Redesigning a nanobody against a Pyrobaculum Fis family transcriptional regulator

The target, a Fis family transcriptional regulator from unclassified Pyrobaculum (possibly one domain of it): MRRRGVVKFVRRVGAVLAEQVAHYFGIPVEEARRLLDELVEKGEVRAVEIAGLKFYFVDPKEAAEVILGSVKPN

The starting nanobody, numbered sequentially like the target: EVQLVESGGGLVEAGGSLRLSCVASGLTFSDSDMAWFRQVPGQEREFVSHISSRLGRIYYADSVKGRFTISRDNAKNAMYLQMNELKPDDTAVYYCAALGEVPTSSGRPELRLFWGQGTQVTVSS

The two are predicted to dock like this:
Amino acid sequence: MRRRGVVKFVRRVGAVLAEQVAHYFGIPVEEARRLLDELVEKGEVRAVEIAGLKFYFVDPKEAAEVILGSVKPN
Amino acid sequence: EVQLVESGGGLVEAGGSLRLSCVASGLTFSDSDMAWFRQVPGQEREFVSHISSRLGRIYYADSVKGRFTISRDNAKNAMYLQMNELKPDDTAVYYCAALGEVPTSSGRPELRLFWGQGTQVTVSS
């Protein structure tokens, strides 16, 4: 239930930070990060670090669109 | 090796126009999202505009909406920014950015963000 809900959320948004998952599902950020990293390990989600932020996504084309809109240079 | 090369910057009077170009090599341009950012010394780099690879969705910062137009030509591996009604506040170095997948040693492509060297735009009052 929780894993499918998280994957659905990631897919709907395009790319997410662990903080966004934590906020949406009402869980601690560390729990959200651990859950997302487990999904990455199982191949259900991908991750990339860009501009010091770790983004989680399913479709790289959808993710790129969101990531570019979110990036602030250091 | 991925390269993004901006051109078209210069000095222009307020109310004038400039057209920036960014030519890309070393990546699959048609599959890459392209964007313009700008930076004034001592300030953070600011988003200007973004054109997506597949659906052609276009985004603008509020400060440039109605004045700037982004476009791309996949046959030329080029992205453009038409800047009209320029204001002194538009003075900055303008950077081309590309976000696209590149091959890795592991065989799985990785999504990477690339930047050009920048082109100076100066708008005099």

All structures and binding outcomes here are computed predictions, with no measurements behind them.

1. E101D changed a CDR3 glutamate that formed a salt bridge with target R46 and lay against target P60. With this replacement, predicted affinity fell sharply, and the starting design remained the running best. No reliable complex emerged. Aspartate keeps the charge but is one carbon shorter, so reach probably mattered here.

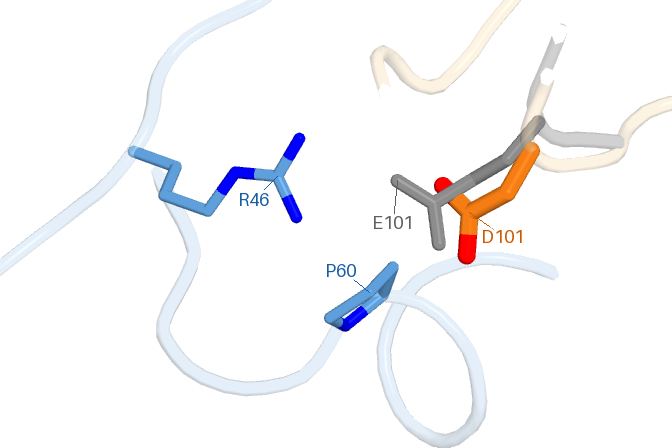
E101D near target R46 and P60, with the old side chain gray, the new one orange and target residues blue. Throughout, dashed lines are the polar contacts of just the one model drawn; the text goes by what most predictions agree on, which may be fewer bonds.

2. D31N/Y59R/R108G/E110S changed four binder residues: D31 paired with target K61, Y59 hydrogen-bonded to target E65, and R108 and E110 lay against and grazed target R46, respectively. The predicted result was a major setback, and the set was dropped. The binding mode became uncertain. Losing the D31 charge and Y59 hydroxyl may have outweighed any relief of repulsion between the two arginines, but no replacement was isolated.

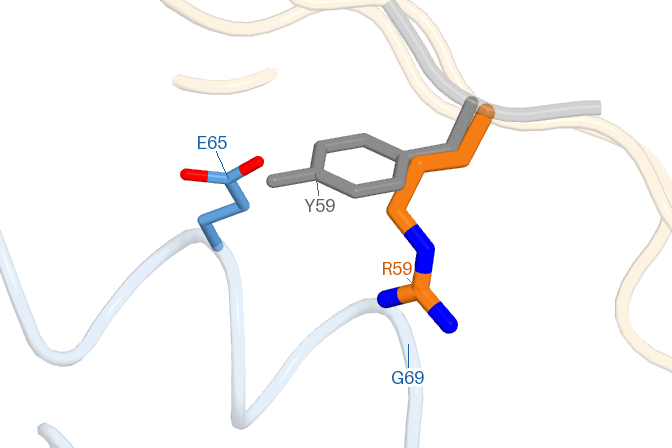
Y59R with target E65 and G69.

3. D33H/E101V/R108V/P109A altered binder D33, which touched target A64 and hydrogen-bonded to the backbone of target E65, and three CDR3 residues at target R46, including P109 with its backbone hydrogen bond. The combination was predicted to impair binding severely and was discarded. It could not be placed confidently on the target. Valine cannot form the E101 salt bridge, a plausible cause given trial 1, though the others may have contributed.

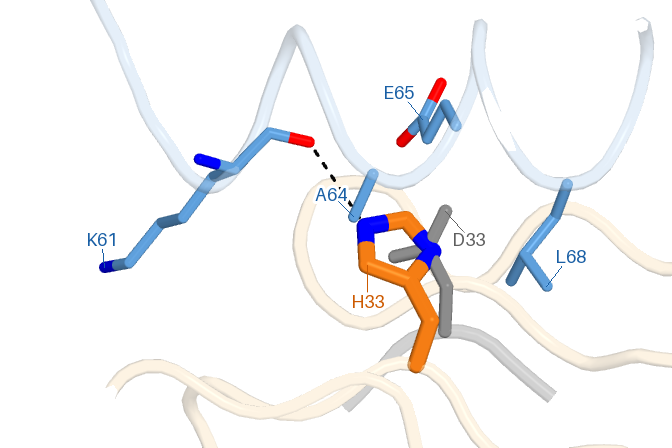
D33H with target K61, A64, E65 and L68.

4. S53L enlarged a CDR2 serine that only brushed target K61. It was expected to leave the complex about as strong as before, and was not kept. The leucine found no lasting contact, so its extra hydrophobic surface apparently went unused.

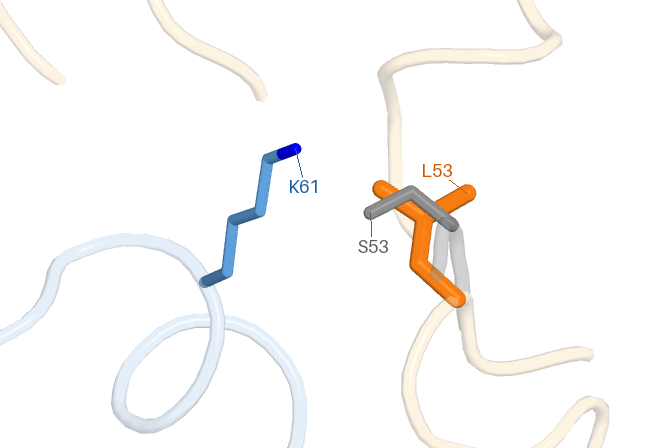
S53L beside target K61.

5. L55E put an acid at a CDR2 position with no persistent target contact. Swapped in, it boosted predicted binding and gave a new running best. E55 made no stable contact either, but neighboring binder R54 gained a salt bridge with target E65. The benefit may have been indirect, through a shift in the loop or its charge balance.

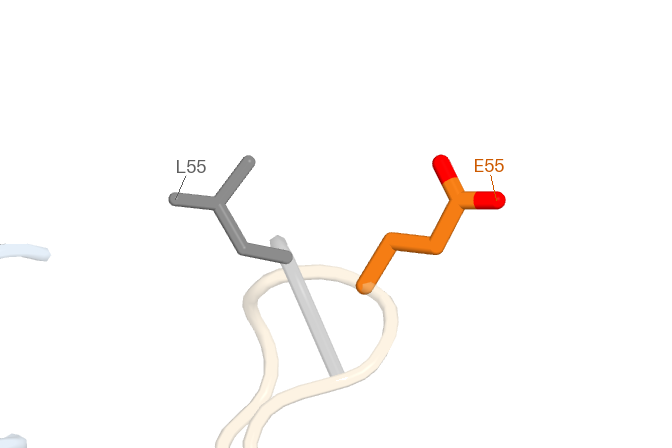
L55E, with no target residue close enough to be drawn.

6. A35V/H50N changed two binder residues resting on target L68, with H50 also touching target E65. With both made, computed binding was badly compromised, so neither was kept. No dependable arrangement was found. Valine may have crowded the target leucine, or asparagine may have covered it less well than the histidine ring.

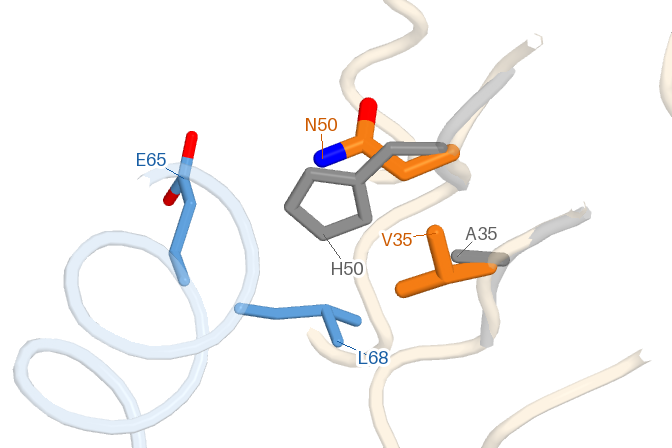
H50N and A35V laid onto the earlier design's pose, with target E65 and L68.

7. S53G/L99Q replaced the serine skimming target K61 and a CDR3 leucine nestled against target A64, I67 and L68. Modelled affinity dropped steeply, and the pair was rejected. The complex was no longer well defined. A polar amide would suit that nonpolar helix face poorly, although glycine could also have loosened CDR2.

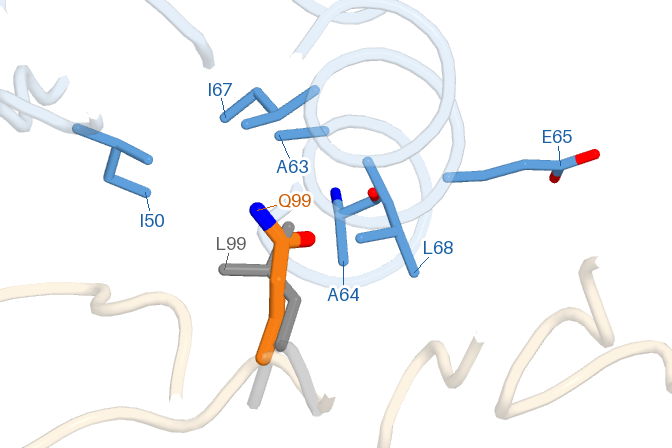
L99Q laid onto the earlier design's pose, with target A64, I67 and L68.

8. D33Q/M34R/R57K/L113N changed binder D33 (at target A64 and E65), M34 (grazing target L68), R57 (salt-bridged to target E65) and L113 (against target I50). In summary, it was a large predicted setback and went no further. No trustworthy contacts could be read. Position 34 usually points into a nanobody's core, where arginine fits badly, and asparagine is a poor partner for isoleucine, but the effects could not be separated.

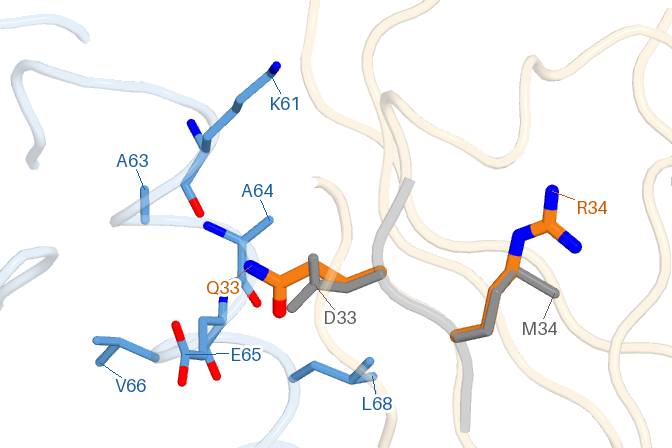
D33Q and M34R laid onto the earlier design's pose, with target A64, E65 and L68.

9. L113F put an aromatic ring in place of the leucine resting on target I50. It greatly impaired modelled binding, and leucine stayed. The variant had no convincing docked position. Since phenylalanine is also hydrophobic, size or shape was the likely problem.

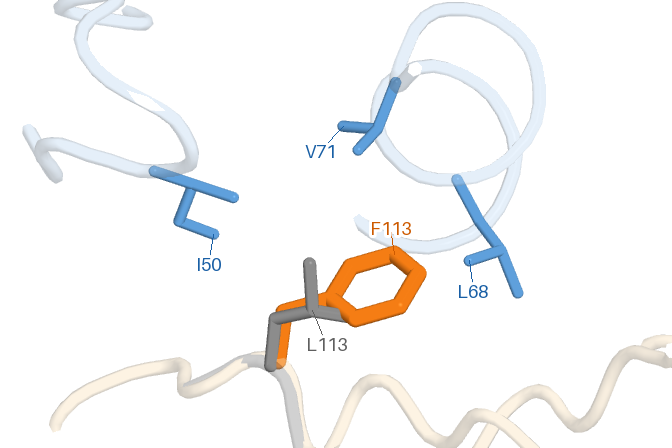
L113F laid onto the earlier design's pose, with target I50, L68 and V71.

10. L99Y changed only the leucine contacting target A64, I67 and L68. It was expected to weaken the complex substantially and was set aside. The binder's placement became unreliable, suggesting too little room against the helix for a long, rigid ring with a polar tip.

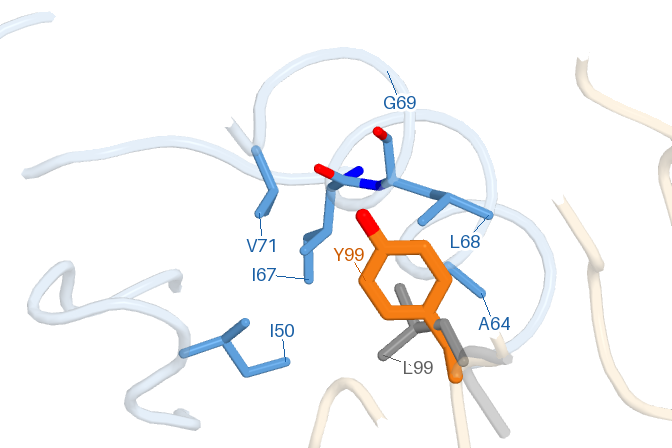
L99Y laid onto the earlier design's pose, with target A64, I67 and L68.

11. L111Y replaced a CDR3 leucine that touched target V48 at the start and target A64 in the running best. Swapped in, it strongly impaired predicted binding and was not retained. No clear binding mode remained. This nonpolar patch may likewise have been too tight for tyrosine.

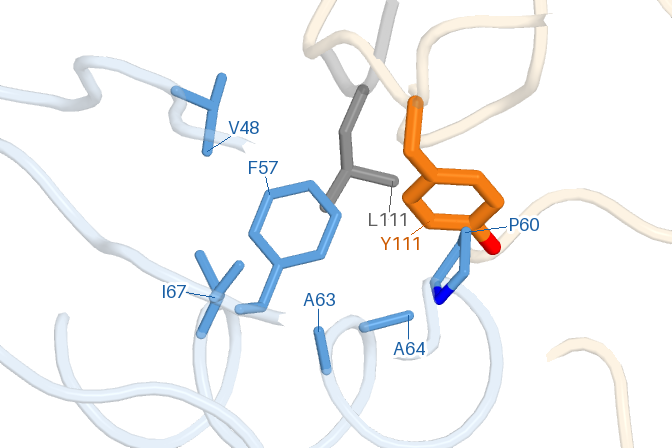
L111Y with target V48, F57, P60 and A64.

12. S52T added a methyl group to a CDR2 serine lying against target E65. Predicted binding was about the same with it, so the running best stood. Threonine kept the contact, while binder R54 switched its salt bridge from target E65 to target D59. Trading one acidic partner for another may have gained little.

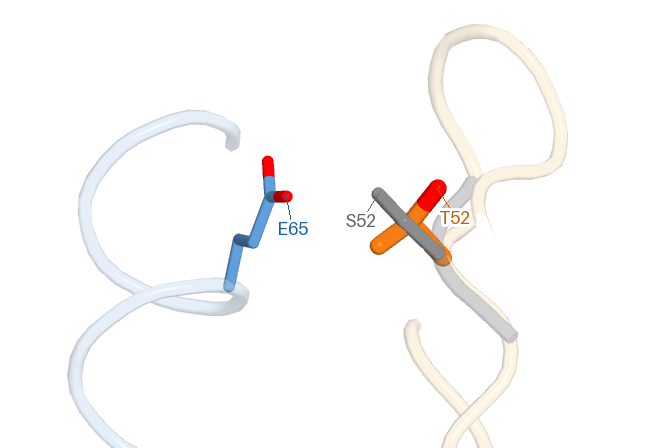
S52T beside target E65.

13. M34I/S52T/R54I/L99V changed binder M34 (at the edge of target L68), S52 (against target E65), R54 (touching target E62 and paired with target E65) and L99 (on target A64, I67 and L68). Predicted affinity rose, and all four entered the running best. I34 and T52 kept the old contacts, I54 lay against target K61 and E62, and V99 held target A64 and L68. Binder F37 newly reached target L68, while binder D31 lost its packing on target K61 and binder D33 its hydrogen bond. The smaller valine may have let the helix settle nearer the framework, but no single replacement could be credited.

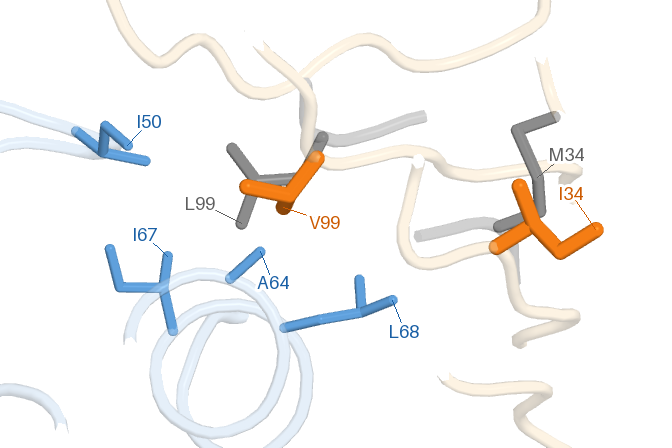
L99V and M34I with target I50, A64, I67 and L68.

14. S53D/V99W replaced the serine bordering target K61 and the valine on target A64 and L68. The prediction was a severe setback, and both were dropped. The complex could not be modelled with confidence. Tryptophan probably overfilled the site, as tyrosine seemed to, though the aspartate's part was unknown.

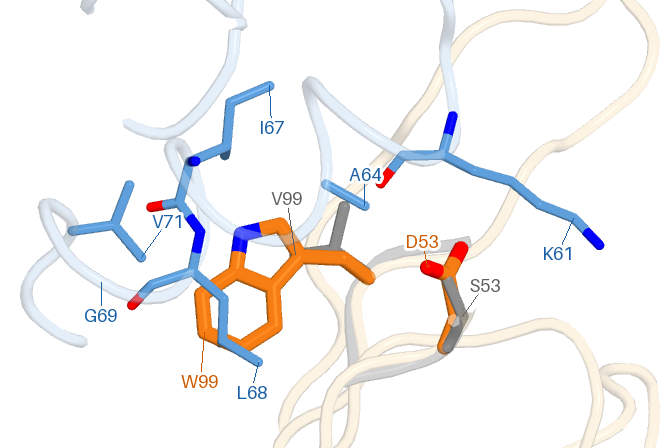
V99W and S53D laid onto the earlier design's pose, with target K61, A64, I67 and L68.

15. I54K/R112N changed the isoleucine against target K61 and E62 and an arginine that just reached target I50. The pair was predicted to improve binding and was carried into the running best. K54 formed a salt bridge with target E62, N112 stayed marginal, and binder S53 settled against target K61. Two like-charge approaches disappeared: binder D33 to target E65, and binder R108 to target R46. Better charge matching was a likely reason, though neither replacement was tried alone.

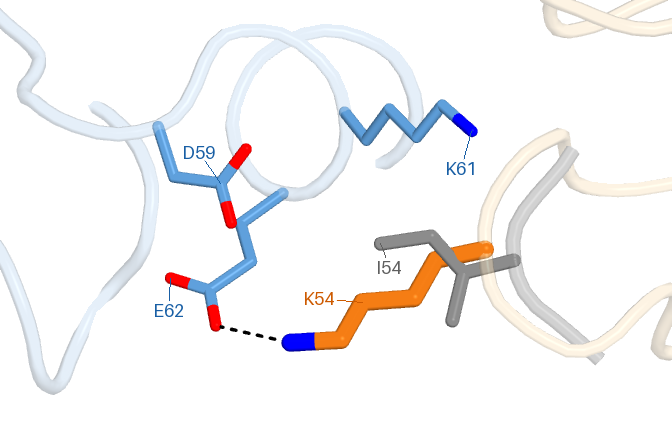
I54K with target D59, K61 and E62.

16. S53D/P109E/L111D/L113I altered binder S53 (on target K61), P109 (hydrogen-bonded through its backbone to target R46), L111 (now on target F57 and P60) and L113 (on target I50). The set was expected to weaken the complex greatly and was rejected. No credible bound structure resulted. Placing aspartate on a hydrophobic patch and losing proline's rigidity were both plausible causes.

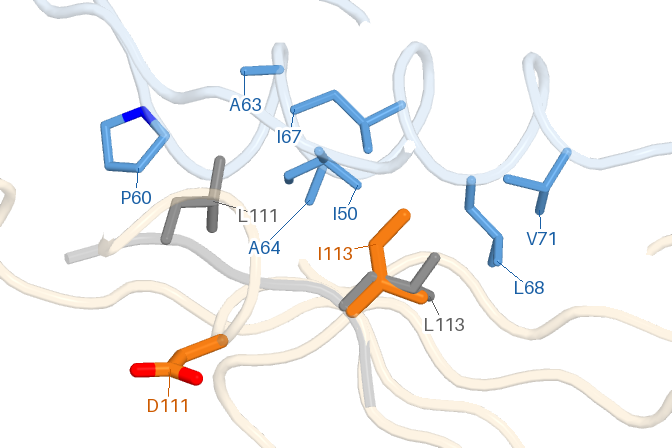
L111D and L113I laid onto the earlier design's pose, with target I50, P60, I67 and L68.

The best design overall came from trial 15. It carried M34I/S52T/R54K/L55E/L99V/R112N, had a confidently modelled interface and was predicted to bind far better than the start.

Its sequence: EVQLVESGGGLVEAGGSLRLSCVASGLTFSDSDIAWFRQVPGQEREFVSHITSKEGRIYYADSVKGRFTISRDNAKNAMYLQMNELKPDDTAVYYCAAVGEVPTSSGRPELNLFWGQGTQVTVSS

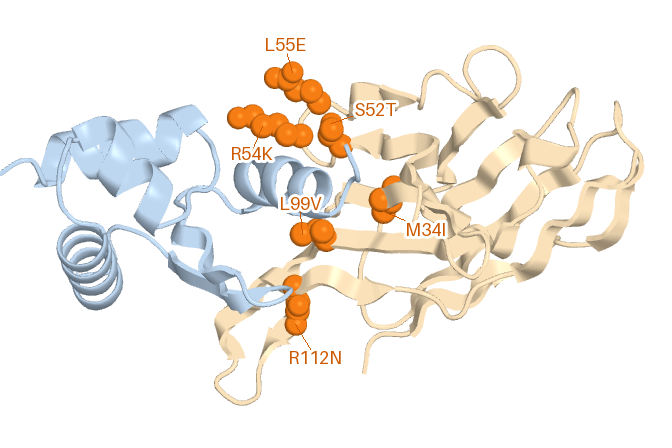
The whole final complex, with the target pale blue, the binder pale orange and side chains that differ from the start as orange spheres.

The predictions favored compact nonpolar side chains against the target's hydrophobic surface. Binder V99 met target A64, I67 and L68, binder L111 met target F57 and P60, and binder L113 met target I50. Binder A35 and H50 also covered target L68, with framework F37, F47 and W115 extending the contact to target V71 and K72.

Around that center, they favored matched charges with enough reach: binder E101 for target R46, binder D31 for target K61 and binder K54 for target E62. Hydrogen bonds from binder Y59 to target E65, binder H50 to target K72 and the binder P109 backbone to target R46 completed the interface. Glutamate was preferred to leucine at binder position 55, despite making no steady contact.

The clearest things to avoid were shortening binder E101 and putting aromatic rings at binder positions 99, 111 or 113. Polar residues at those three positions also fared badly in the predictions, though only alongside other replacements.